The target was the bacterial molybdopterin synthase sulfur carrier subunit.

Target sequence: MPRDLSRLCGKPRASRIQSSHRAEVFQNGDMKITVQLFASLRDAVGARELEIEAPESATPFQIAERLALQFPKLAPHLPSISFAVDGEFVPADVSLQQVKELALLPPVSGG

Starting antibody Fv, numbered sequentially along each chain: VH: QVQLQQSRAELARPGASVKMSCKASGYTSTYLEIQWVKQRPGQALEWIGYIEINTGDTKNNQKFKDKATLTADKSSSTAYMQLSSLTSDDSAVYYCARYIRSSEYWGQGTTLTVSS VL: DIVLTQSPAILSVTPGDSVSLSCRASQSVSAFLHWYQQRSHESPRLLITYATARASGIPSRFSGNGSGTDFTLNINSVETEDFGMYFCQQRVNTPYTFGGGTKLEIK

Predicted complex (target, then binder):
């Protein structure tokens, strides 16, 4: 029997229909992450959020770098992007492990 | 404050194998991707591959697929590269490096001399 | 494999001169092009990342431009410590290939 049909076949099926807000950035990914994009980063991608699948070992910077391959206007921002999880800034090079949402923000200084 | 410390210079005979190391220190990350680069005297840099120390995941340049084997020891934060079936073309300086967006850390290089 | 062609191979200049080094890719690398400096007997040092951004601690006399296939490293008013080799590298697809290098030498 499929696990929880409300999650796989019925309940979360809206996420399968929102393909315009989904990016295929990793070849093999076990972790579903919603990437939230702000300000100039939102403009560069043309979306306020994207759903991706990523390996458990993925870092915030790896995610941003892979997105920049699909959305080239994001590439110039890569050196300065800030990352947040649950409203708290996180290092660019720490594996996200079981993170559901990741925010990509322009540099925080300068207000 | 990230440092990459490479093993000392090696002298080897043709047909032998050598294994060199790259020890990472001064970091708190759970992700540590170490890249390996070859440079023959007076020549360009050649990318060999990378290994993620914590998972053992590798990506290898096909040119070096049968020459270089990348491994890691998570507990010591050390990446290893074994070069097999050595020839004089393998005489080079071998670097390890870690890239962090706008910073990059390079080891000091390990010189390999293959001499008959 | 993506081939990076650097020109010129050798650039002879006097300190104070301004120079431009070229890197051309065999196919688009987007902005995933990085520049390195290597002084004699030293490890490579990252100068420019993502085509245009200076790496941490790099003097403002270094700048990069370009996107896609054509990239330039500029050195405004060359200083004596700038002599050495300069390499470009693409990191869009593995293998992350390097260019053949440009040697910047004192005239």
């Amino acid at each position: 029997m499929p696990r929880d049909l409300s999650r796989l076949c019925g309940k979360p099926r809206a996420s399968r229909i929102q393909s315009s807000h989904r990016a295929e950035v990793f070849q093999n990914g076990d972790m579903k992450i919603t990437v939230q994009l702000f300000a100039s980063l939102r403009d560069a991608v043309g979306a306020r959020e994207l759903e991706i699948e990523a390996p458990e070992s993925a870092t915030p910077f790896q995610i941003a770098e892979r997105l920049a391959l699909q959305f080239p206007k994001l590439a110039p921002h890569l050196p300065s992007i800030s990352f947040a999880v649950d409203g708290e800034f996180v290092p660019a090079d720490v594996s996200l492990q079981q993170v559901k949402e990741l925010a990509l923000l322009p540099p925080v200084s300068g207000g | 404050q990230v440092q990459l410390q490479q093993s000392r210079a090696e002298l080897a005979r043709p047909g032998a194998s050598v294994k060199m190391s790259c020890k990472a220190s001064g970091y708190t990350s759970t992700y540590l991707e170490i890249q390996w680069v070859k440079q023959r005297p007076g020549q360009a840099l050649e990318w060999i591959g990378y290994i993620e120390i914590n998972t053992g995941d590798t990506k290898n340049n096909q040119k070096f697929k049968d020459k270089a084997t990348l491994t890691a020891d998570k507990s010591s934060s050390t990446a290893y590269m074994q070069l097999s079936s050595l020839t004089s073309d393998d005489s080079a300086v071998y670097y390890c490096a870690r890239y962090i967006r706008s910073s990059e850390y390079w080891g000091q290089g390990t010189t390999l001399t293959v001499s008959s | 494999d993506i081939v990076l062609t650097q020109s010129p191979a050798i650039l002879s200049v006097t300190p104070g001169d301004s120079v431009s080094l070229s890197c051309r890719a065999s196919q688009s690398v987007s902005a995933f092009l990085h520049w390195y400096q290597q002084r004699s007997h030293e490890s490579p040092r990252l100068l420019i990342t993502y085509a245009t951004a200076r790496a941490s601690g790099i003097p403002s006399r270094f700048s990069g431009n370009g996107s896609g296939t054509d990239f330039t490293l500029n050195i405004n008013s060359v200083e004596t410590e700038d002599f050495g080799m300069y390499f470009c590298q693409q990191r869009v697809n593995t293998p992350y290939t390097f260019g053949g290098g440009t040697k910047l030498e004192i005239k």

All structures and binding changes described here were predicted computationally, and none was measured.

## Design 1: Both first CDR loops

As for heavy Y31->I and E33->Y with light S30->R and F32->Y, the antibody was predicted to bind far worse than its parent, the starting Fv, which was kept. In the parent, heavy Y31 lay against target T59 and hydrogen-bonded to Q62, while light F32 covered target E65, A68 and L69. The other two residues only grazed the surface. The mutant could not be placed reliably, so its contacts offered no explanation.

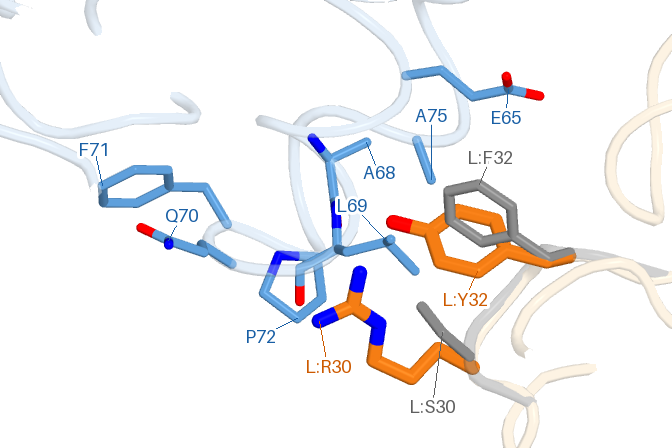
Light F32->Y and S30->R laid onto the parent's pose, with old side chains gray, new ones orange and target residues, including E65, L69 and P72, blue. In every panel, a dashed line is a polar contact in that particular model; the discussion ignores those that don't recur across predictions.

## Design 2: Heavy 30 and light 31

With heavy T30->D and light A31->Y engineered in, the target was predicted to find the antibody a tighter partner, and this became the parent. Heavy D30 kept the hydrogen bond to the target's S95 backbone and added packing on V94. Light A31 had hardly reached target A75, whereas tyrosine spread across P72, A75 and P76. The pose shifted, and light V92 eased off target L69. Aromatic rings sit well on prolines, which plausibly helped, although the two mutations were not separated.

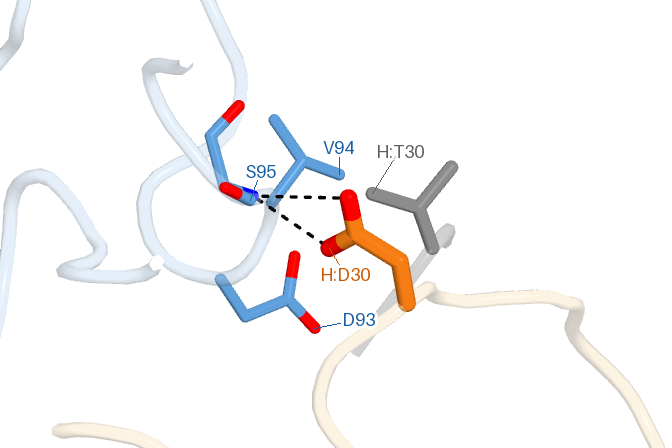
Heavy T30->D beside target D93, V94 and S95.

## Design 3: CDR-H1 and CDR-L3

The variant with heavy D30->T and Y31->N plus light V92->T and N93->G came out about level in predicted affinity and was not adopted. Heavy T30 gave up target V94 but still bonded to S95. Heavy N31 traded target Q62 for a hydrogen bond to the S57 backbone, perhaps a fair exchange. Neither light position made much contact before or after. As the pose shifted, target P79 lost three packing partners and gained light A53.

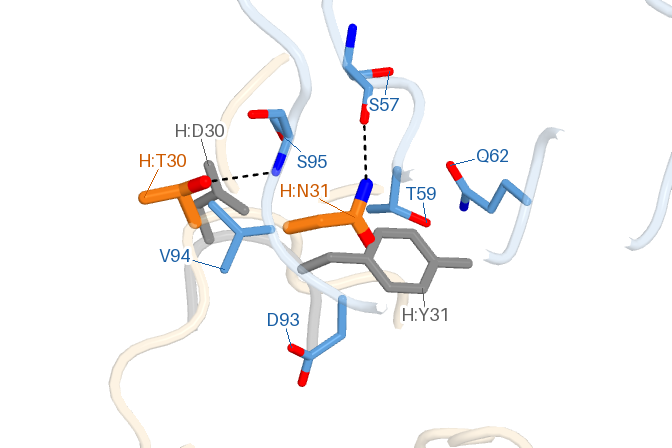
Heavy Y31->N and D30->T with target S57, T59, Q62 and D93 to S95.

## Design 4: Four loops

Incorporating heavy D30->T and R101->G with light Y31->F and N93->G left predicted affinity about the same, and the parent stayed. Heavy R101 had rested on target F61, P79 and A92 and bonded to the backbone of L78, P79 and I81. Glycine surrendered nearly all of that, but in a shifted pose heavy Y27 found target D93 and heavy S102 found target F61, possibly compensating. Light F31 covered the same patch as tyrosine, suggesting that the hydroxyl was dispensable.

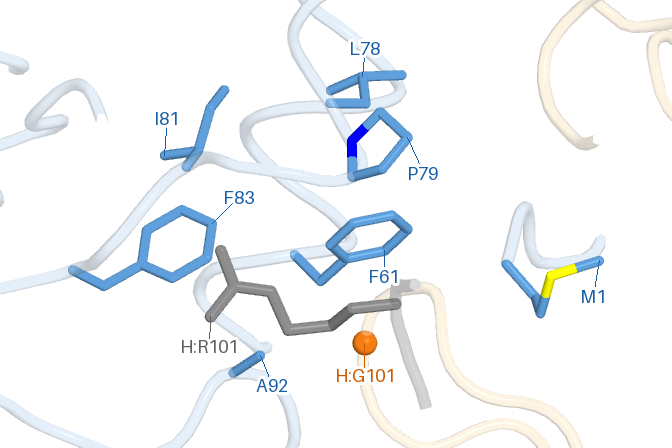
Heavy R101->G among target F61, L78, P79, I81 and A92.

## Design 5: CDR-H3, CDR-L2 and CDR-L3

As for heavy Y99->F and R101->K with light A53->V and V92->I, the antibody ended up binding better in the prediction, and all four were carried forward. Light V53 settled onto target P76 and P79, and light I92 onto target L69, which the smaller residues had only brushed. Heavy K101 kept arginine's packing but bonded only to target I81, and heavy F99 made no lasting contact. Fuller hydrophobic packing by the light chain seemed a reasonable explanation, though no mutation was isolated.

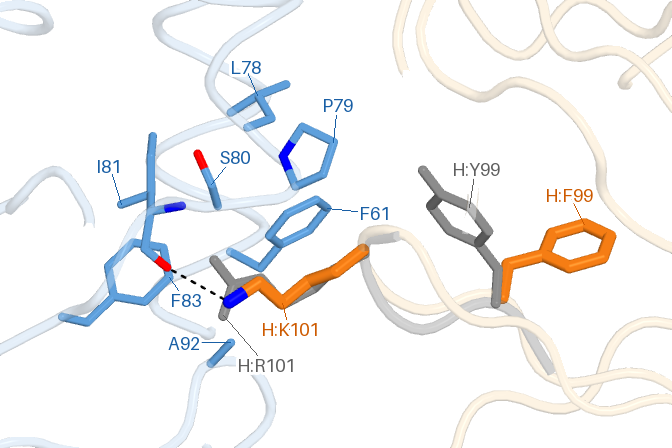
Heavy R101->K and Y99->F near target F61, P79, I81 and A92.

## Design 6: Heavy 29 and light 50

Once heavy S29->P and light Y50->S were built in, the antibody was a far looser predicted partner, and both were dropped. No trustworthy pose emerged. In the parent, heavy S29 bonded to the target's D93 backbone, and light Y50 lay on target F61, L78 and P79 while hydrogen-bonding to E65. Serine could hardly replace that ring, and proline cannot donate a hydrogen bond, so either change could have been responsible.

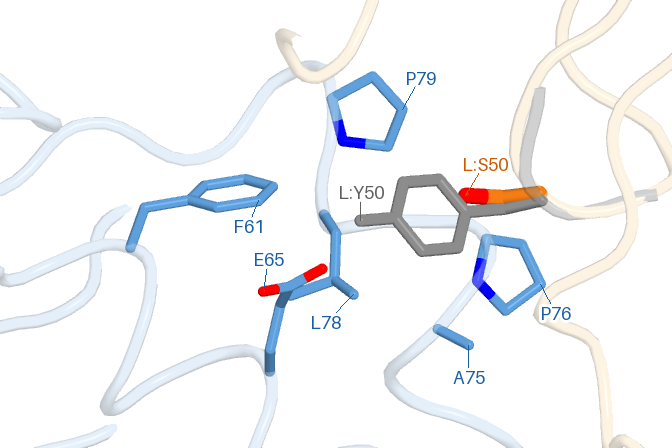
Light Y50->S laid onto the parent's pose, with target F61, E65, L78 and P79.

## Design 7: Three aromatics and an isoleucine

The variant combining heavy Y27->T and Y31->K with light F32->S and I92->V showed a large predicted affinity loss and was discarded. It removed the ring at heavy 31 from target T59 and Q62, and the ring at light 32 from target L5, A68 and L69, and it shortened L69's other partner, light I92. Uncovering that hydrophobic patch was a plausible cause, but the new complex was too uncertain to confirm it.

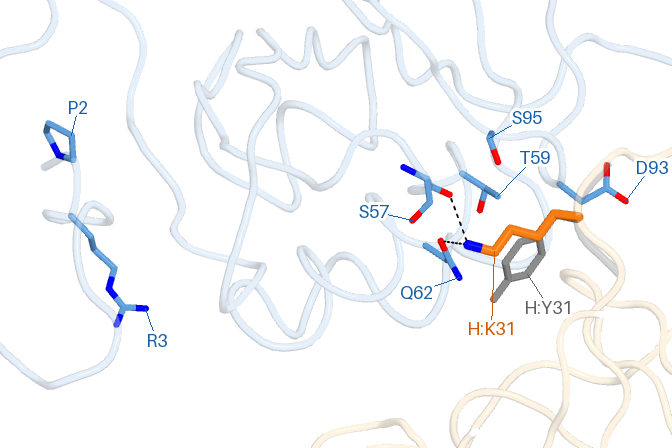
Heavy Y31->K with target R3, T59, Q62 and D93.

## Design 8: Heavy 27 and light 96

Incorporating heavy Y27->F and light Y96->L did not appreciably alter computed affinity, so the parent was retained. Heavy Y27 had skimmed target P91, and light Y96 had bonded to the target's R3 backbone. Neither replacement held a steady contact, which suggested that these interactions contributed little.

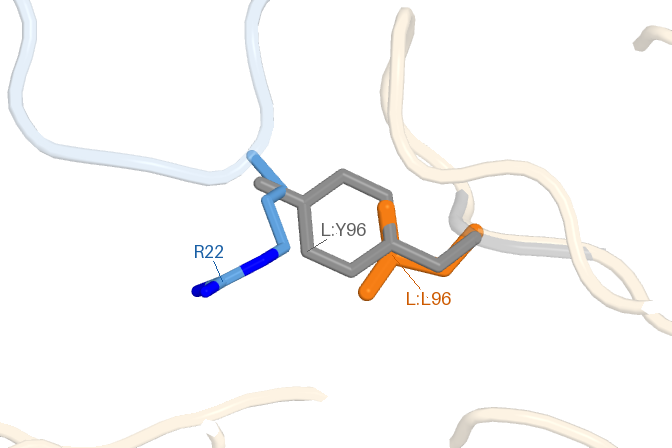
Light Y96->L, with the parent laid onto the new pose and target R22 drawn.

## Design 9: Heavy 99 and light 31, 49 and 50

As for heavy F99->Y with light Y31->L, T49->V and Y50->H, modelled binding ended up far worse, and none was kept. The two light tyrosines had covered target F61 and much of the stretch from P72 to P79, whereas heavy F99 and the framework residue light T49 touched little or nothing. Histidine is smaller and more polar than tyrosine, and leucine lacks its flat face. Without a dependable pose, poorer packing remained only an inference.

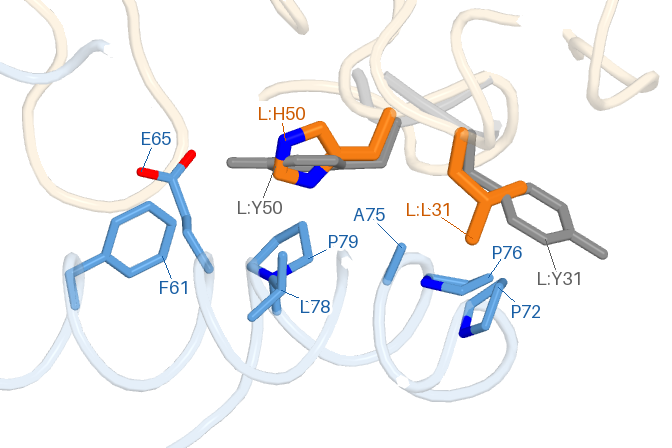
Light Y50->H and Y31->L laid onto the parent's pose, against target F61, E65, P72, P76 and P79.

## Design 10: Heavy 104 and light 52

With heavy E104->M and light T52->V engineered in, the target gained a tighter predicted partner, which became the parent. Light V52 packed against target P76, which threonine had scarcely met, extending the nonpolar cover of the prolines. Heavy 104 had no steady contact in either form, so any contribution from it went unexplained. Elsewhere, heavy Y27 and D30 gained hydrogen bonds to target D93, while heavy R98 lost its salt bridge there and heavy Y31 its bond to target Q62.

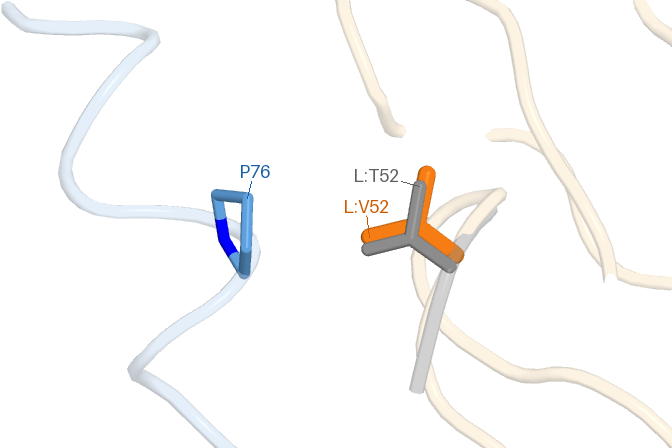
Light T52->V next to target P76.

## Design 11: Heavy 101 and light 32

The variant with heavy K101->L and light F32->Y suffered a large loss of predicted affinity and was set aside. Heavy L101 kept target A92 and added F61. Light Y32 gained hydrogen bonds to the target backbone at E65 and L69 but lost L5. The hydroxyl may have been costly to bury, or may have pulled the ring from its hydrophobic seat. Heavy D30 also lost its backbone bond to target D93.

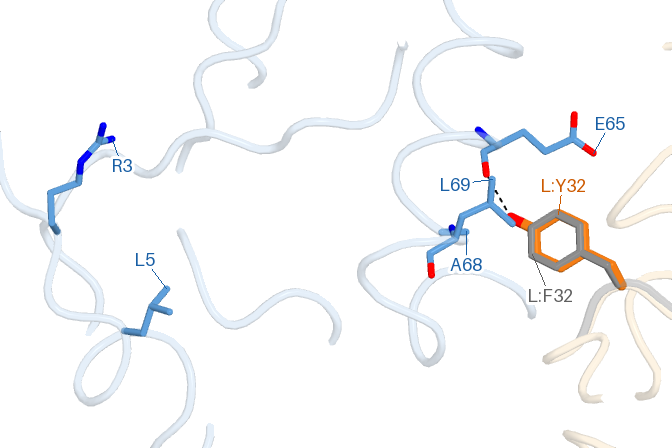
Light F32->Y among target R3, L5, E65, A68 and L69.

## Design 12: Two smaller residues, two larger

Incorporating heavy D30->S with light T49->Y, V53->S and I92->W sharply reduced predicted affinity, and the parent stood. The serines replaced side chains that had lain on target V94 and S95 and on target P76 and P79, while the aromatics added bulk near target P79 and L69. Lost packing and crowding were both conceivable, but no reliable pose was available to distinguish them.

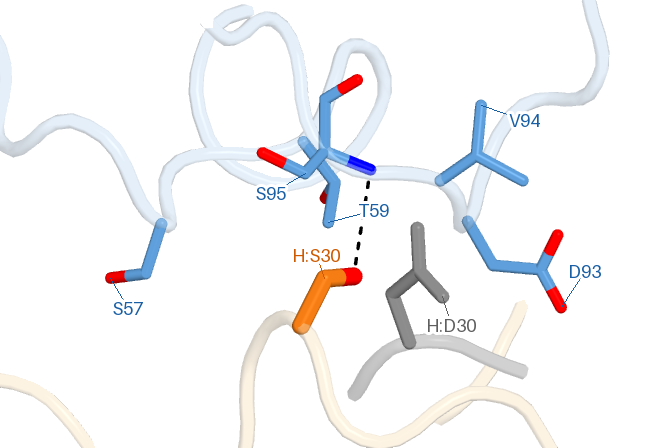
Heavy D30->S beside target T59, D93, V94 and S95.

## Design 13: The heavy loops and light 32

As for heavy D30->T, Y50->V and K101->M with light F32->Y, the antibody was expected to bind far worse and went no further. Heavy T30 kept only the bond to target S95, heavy V50 let go of target P2, and heavy M101 reached target D93 as well as A92. Light Y32 again gained backbone hydrogen bonds and lost target L5. That recurrence in a different background strengthened the case against tyrosine here.

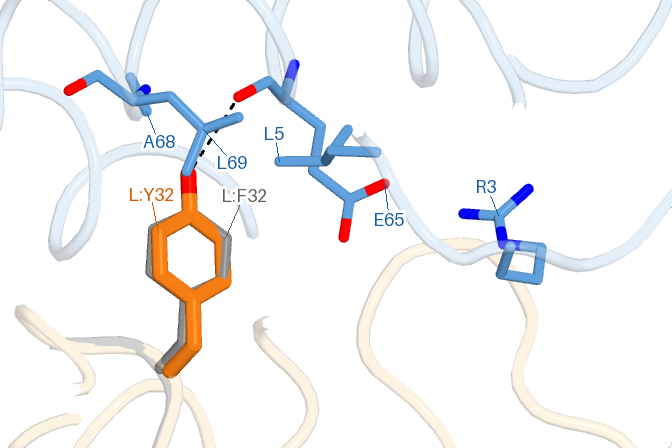
Light F32->Y facing target L5, E65, A68 and L69.

## Design 14: Heavy 31 and 101

With heavy Y31->T and K101->Y built in, the antibody was an essentially unchanged partner in the prediction, and neither was retained. Heavy T31 lost tyrosine's hold on target M1 and R3 and only grazed Q62. Heavy Y101 extended from target A92 to F61 and D93, and heavy F99 also met target F61. Either the gains offset the losses, or neither position mattered greatly.

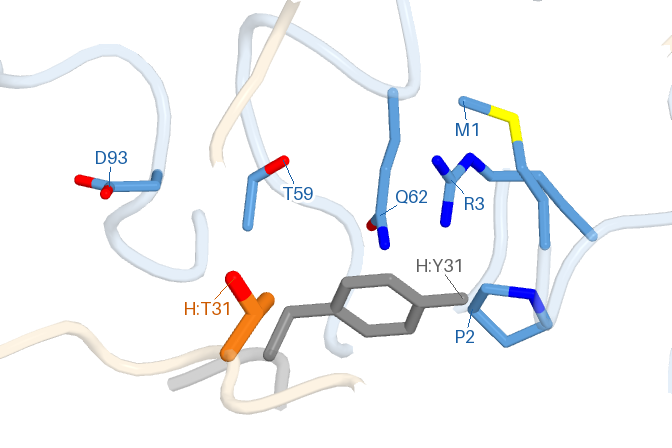
Heavy Y31->T with target M1, R3, T59, Q62 and D93.

## Design 15: Heavy 99 and light 31

The variant with heavy F99->I and light Y31->M gave roughly equal predicted affinity, leaving the parent in place. Heavy 99 went from marginal contacts to no steady ones. In a shifted pose, light M31 retained target A75 and P76 but not P72. A long nonpolar side chain could apparently do much of the ring's work.

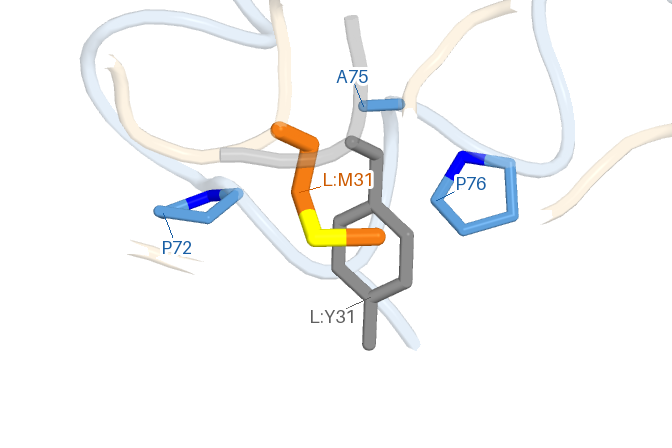
Light Y31->M over target P72, A75 and P76.

## Design 16: Heavy 29 and light 31

Incorporating heavy S29->G and light Y31->T reduced modelled affinity, and the pair was dropped. Heavy G29 lost the bond to the target's D93 backbone, and heavy Y27 also left that residue. Light T31 barely reached target P72 and A75 and missed P76, presumably being too short. New hydrogen bonds to target S95 and Q62 evidently did not make up for these losses.

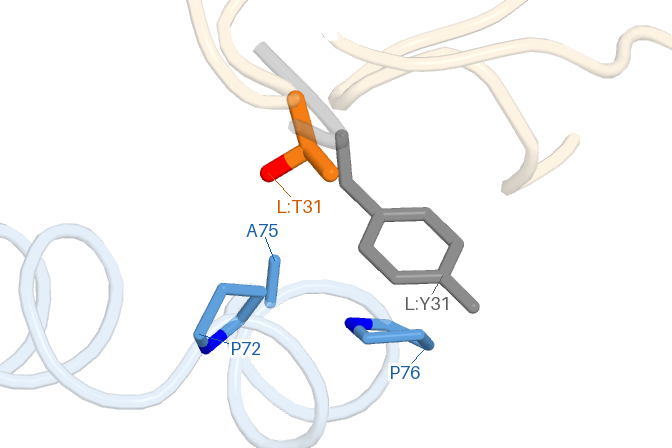
Light Y31->T beside target P72, A75 and P76.

## Design 17: Heavy 33 and 50

As for heavy E33->D and Y50->G, the antibody was predicted to bind about as well as before, and the parent remained. Heavy E33 had leaned on target R3 and heavy Y50 on target P2, and both contacts disappeared. Removing a whole ring so cheaply suggested that the target's first few residues offered little anchorage.

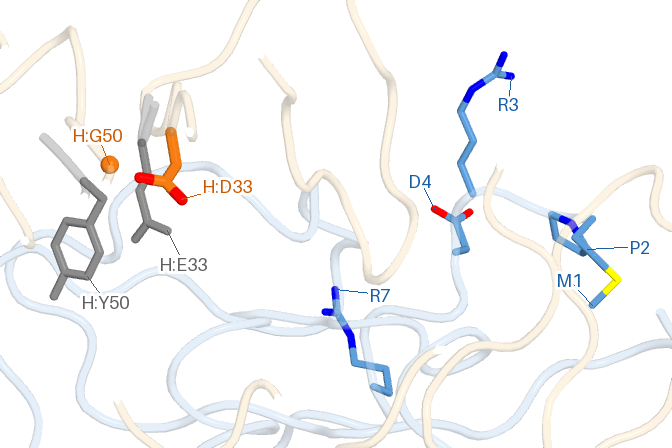
Heavy Y50->G and E33->D near target M1 to D4 and R7.

## Design 18: Heavy 50 and light 32

With heavy Y50->V and light F32->E engineered in, the target had a far looser predicted partner, which was rejected. The antibody adopted a different pose, with light E32 away from target L5, A68 and L69 and just brushing A39, and heavy V50 grazing target G110. Since heavy 50 had tolerated glycine, the likelier culprit was a charge placed against a hydrophobic patch.

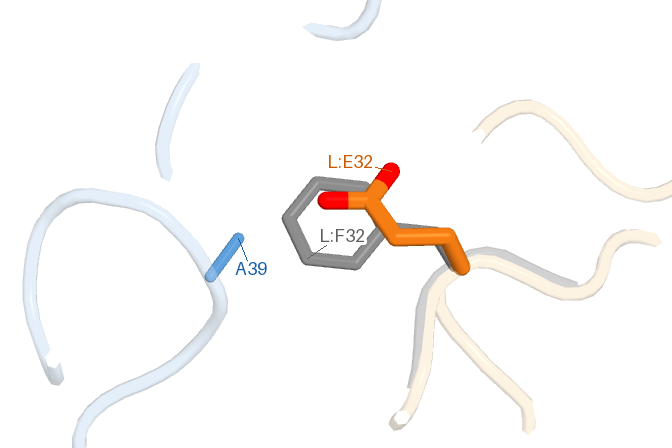
Light F32->E, with the parent laid onto the new pose and target A39 drawn.

## What the predictions favored

Design 10 was the best overall, with a confidently modelled interface and far better predicted binding than the start. It carried heavy T30->D, Y99->F, R101->K and E104->M, and light A31->Y, T52->V, A53->V and V92->I.

Final sequence: VH: QVQLQQSRAELARPGASVKMSCKASGYTSDYLEIQWVKQRPGQALEWIGYIEINTGDTKNNQKFKDKATLTADKSSSTAYMQLSSLTSDDSAVYYCARFIKSSMYWGQGTTLTVSS VL: DIVLTQSPAILSVTPGDSVSLSCRASQSVSYFLHWYQQRSHESPRLLITYAVVRASGIPSRFSGNGSGTDFTLNINSVETEDFGMYFCQQRINTPYTFGGGTKLEIK

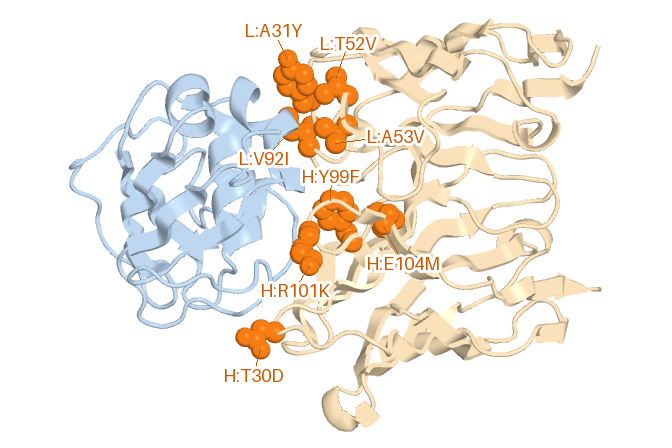
The whole final complex, with the target pale blue, the antibody pale orange and side chains that differ from the start as orange spheres.

Because mutations always came in groups, the preferences at single positions were inferences. Above all, the predictions favored nonpolar cover of the target's helices by the light chain. That meant phenylalanine at light 32 on target L5, A68 and L69, with isoleucine at light 92 alongside, and tyrosine at light 50, lying on target F61, L78 and P79 and bonding to E65. Target P72, A75 and P76 suited an aromatic ring or methionine at light 31, and valines at light 52 and 53 extended the cover over target P76 and P79.

On the heavy chain, the favored arrangement had Y27, S29 and D30 hydrogen-bonding to the target loop from D93 to S95, although threonine also served at heavy 30. Heavy 31, 33, 50, 99 and 101 were more forgiving, even where they made visible contacts.

The changes to avoid were replacing light Y50, putting short polar residues at light 31 or 53, losing the serine at heavy 29 and, most consistently, altering light F32. Every design with tyrosine, serine or glutamate there was predicted to bind far worse, even when it gained hydrogen bonds.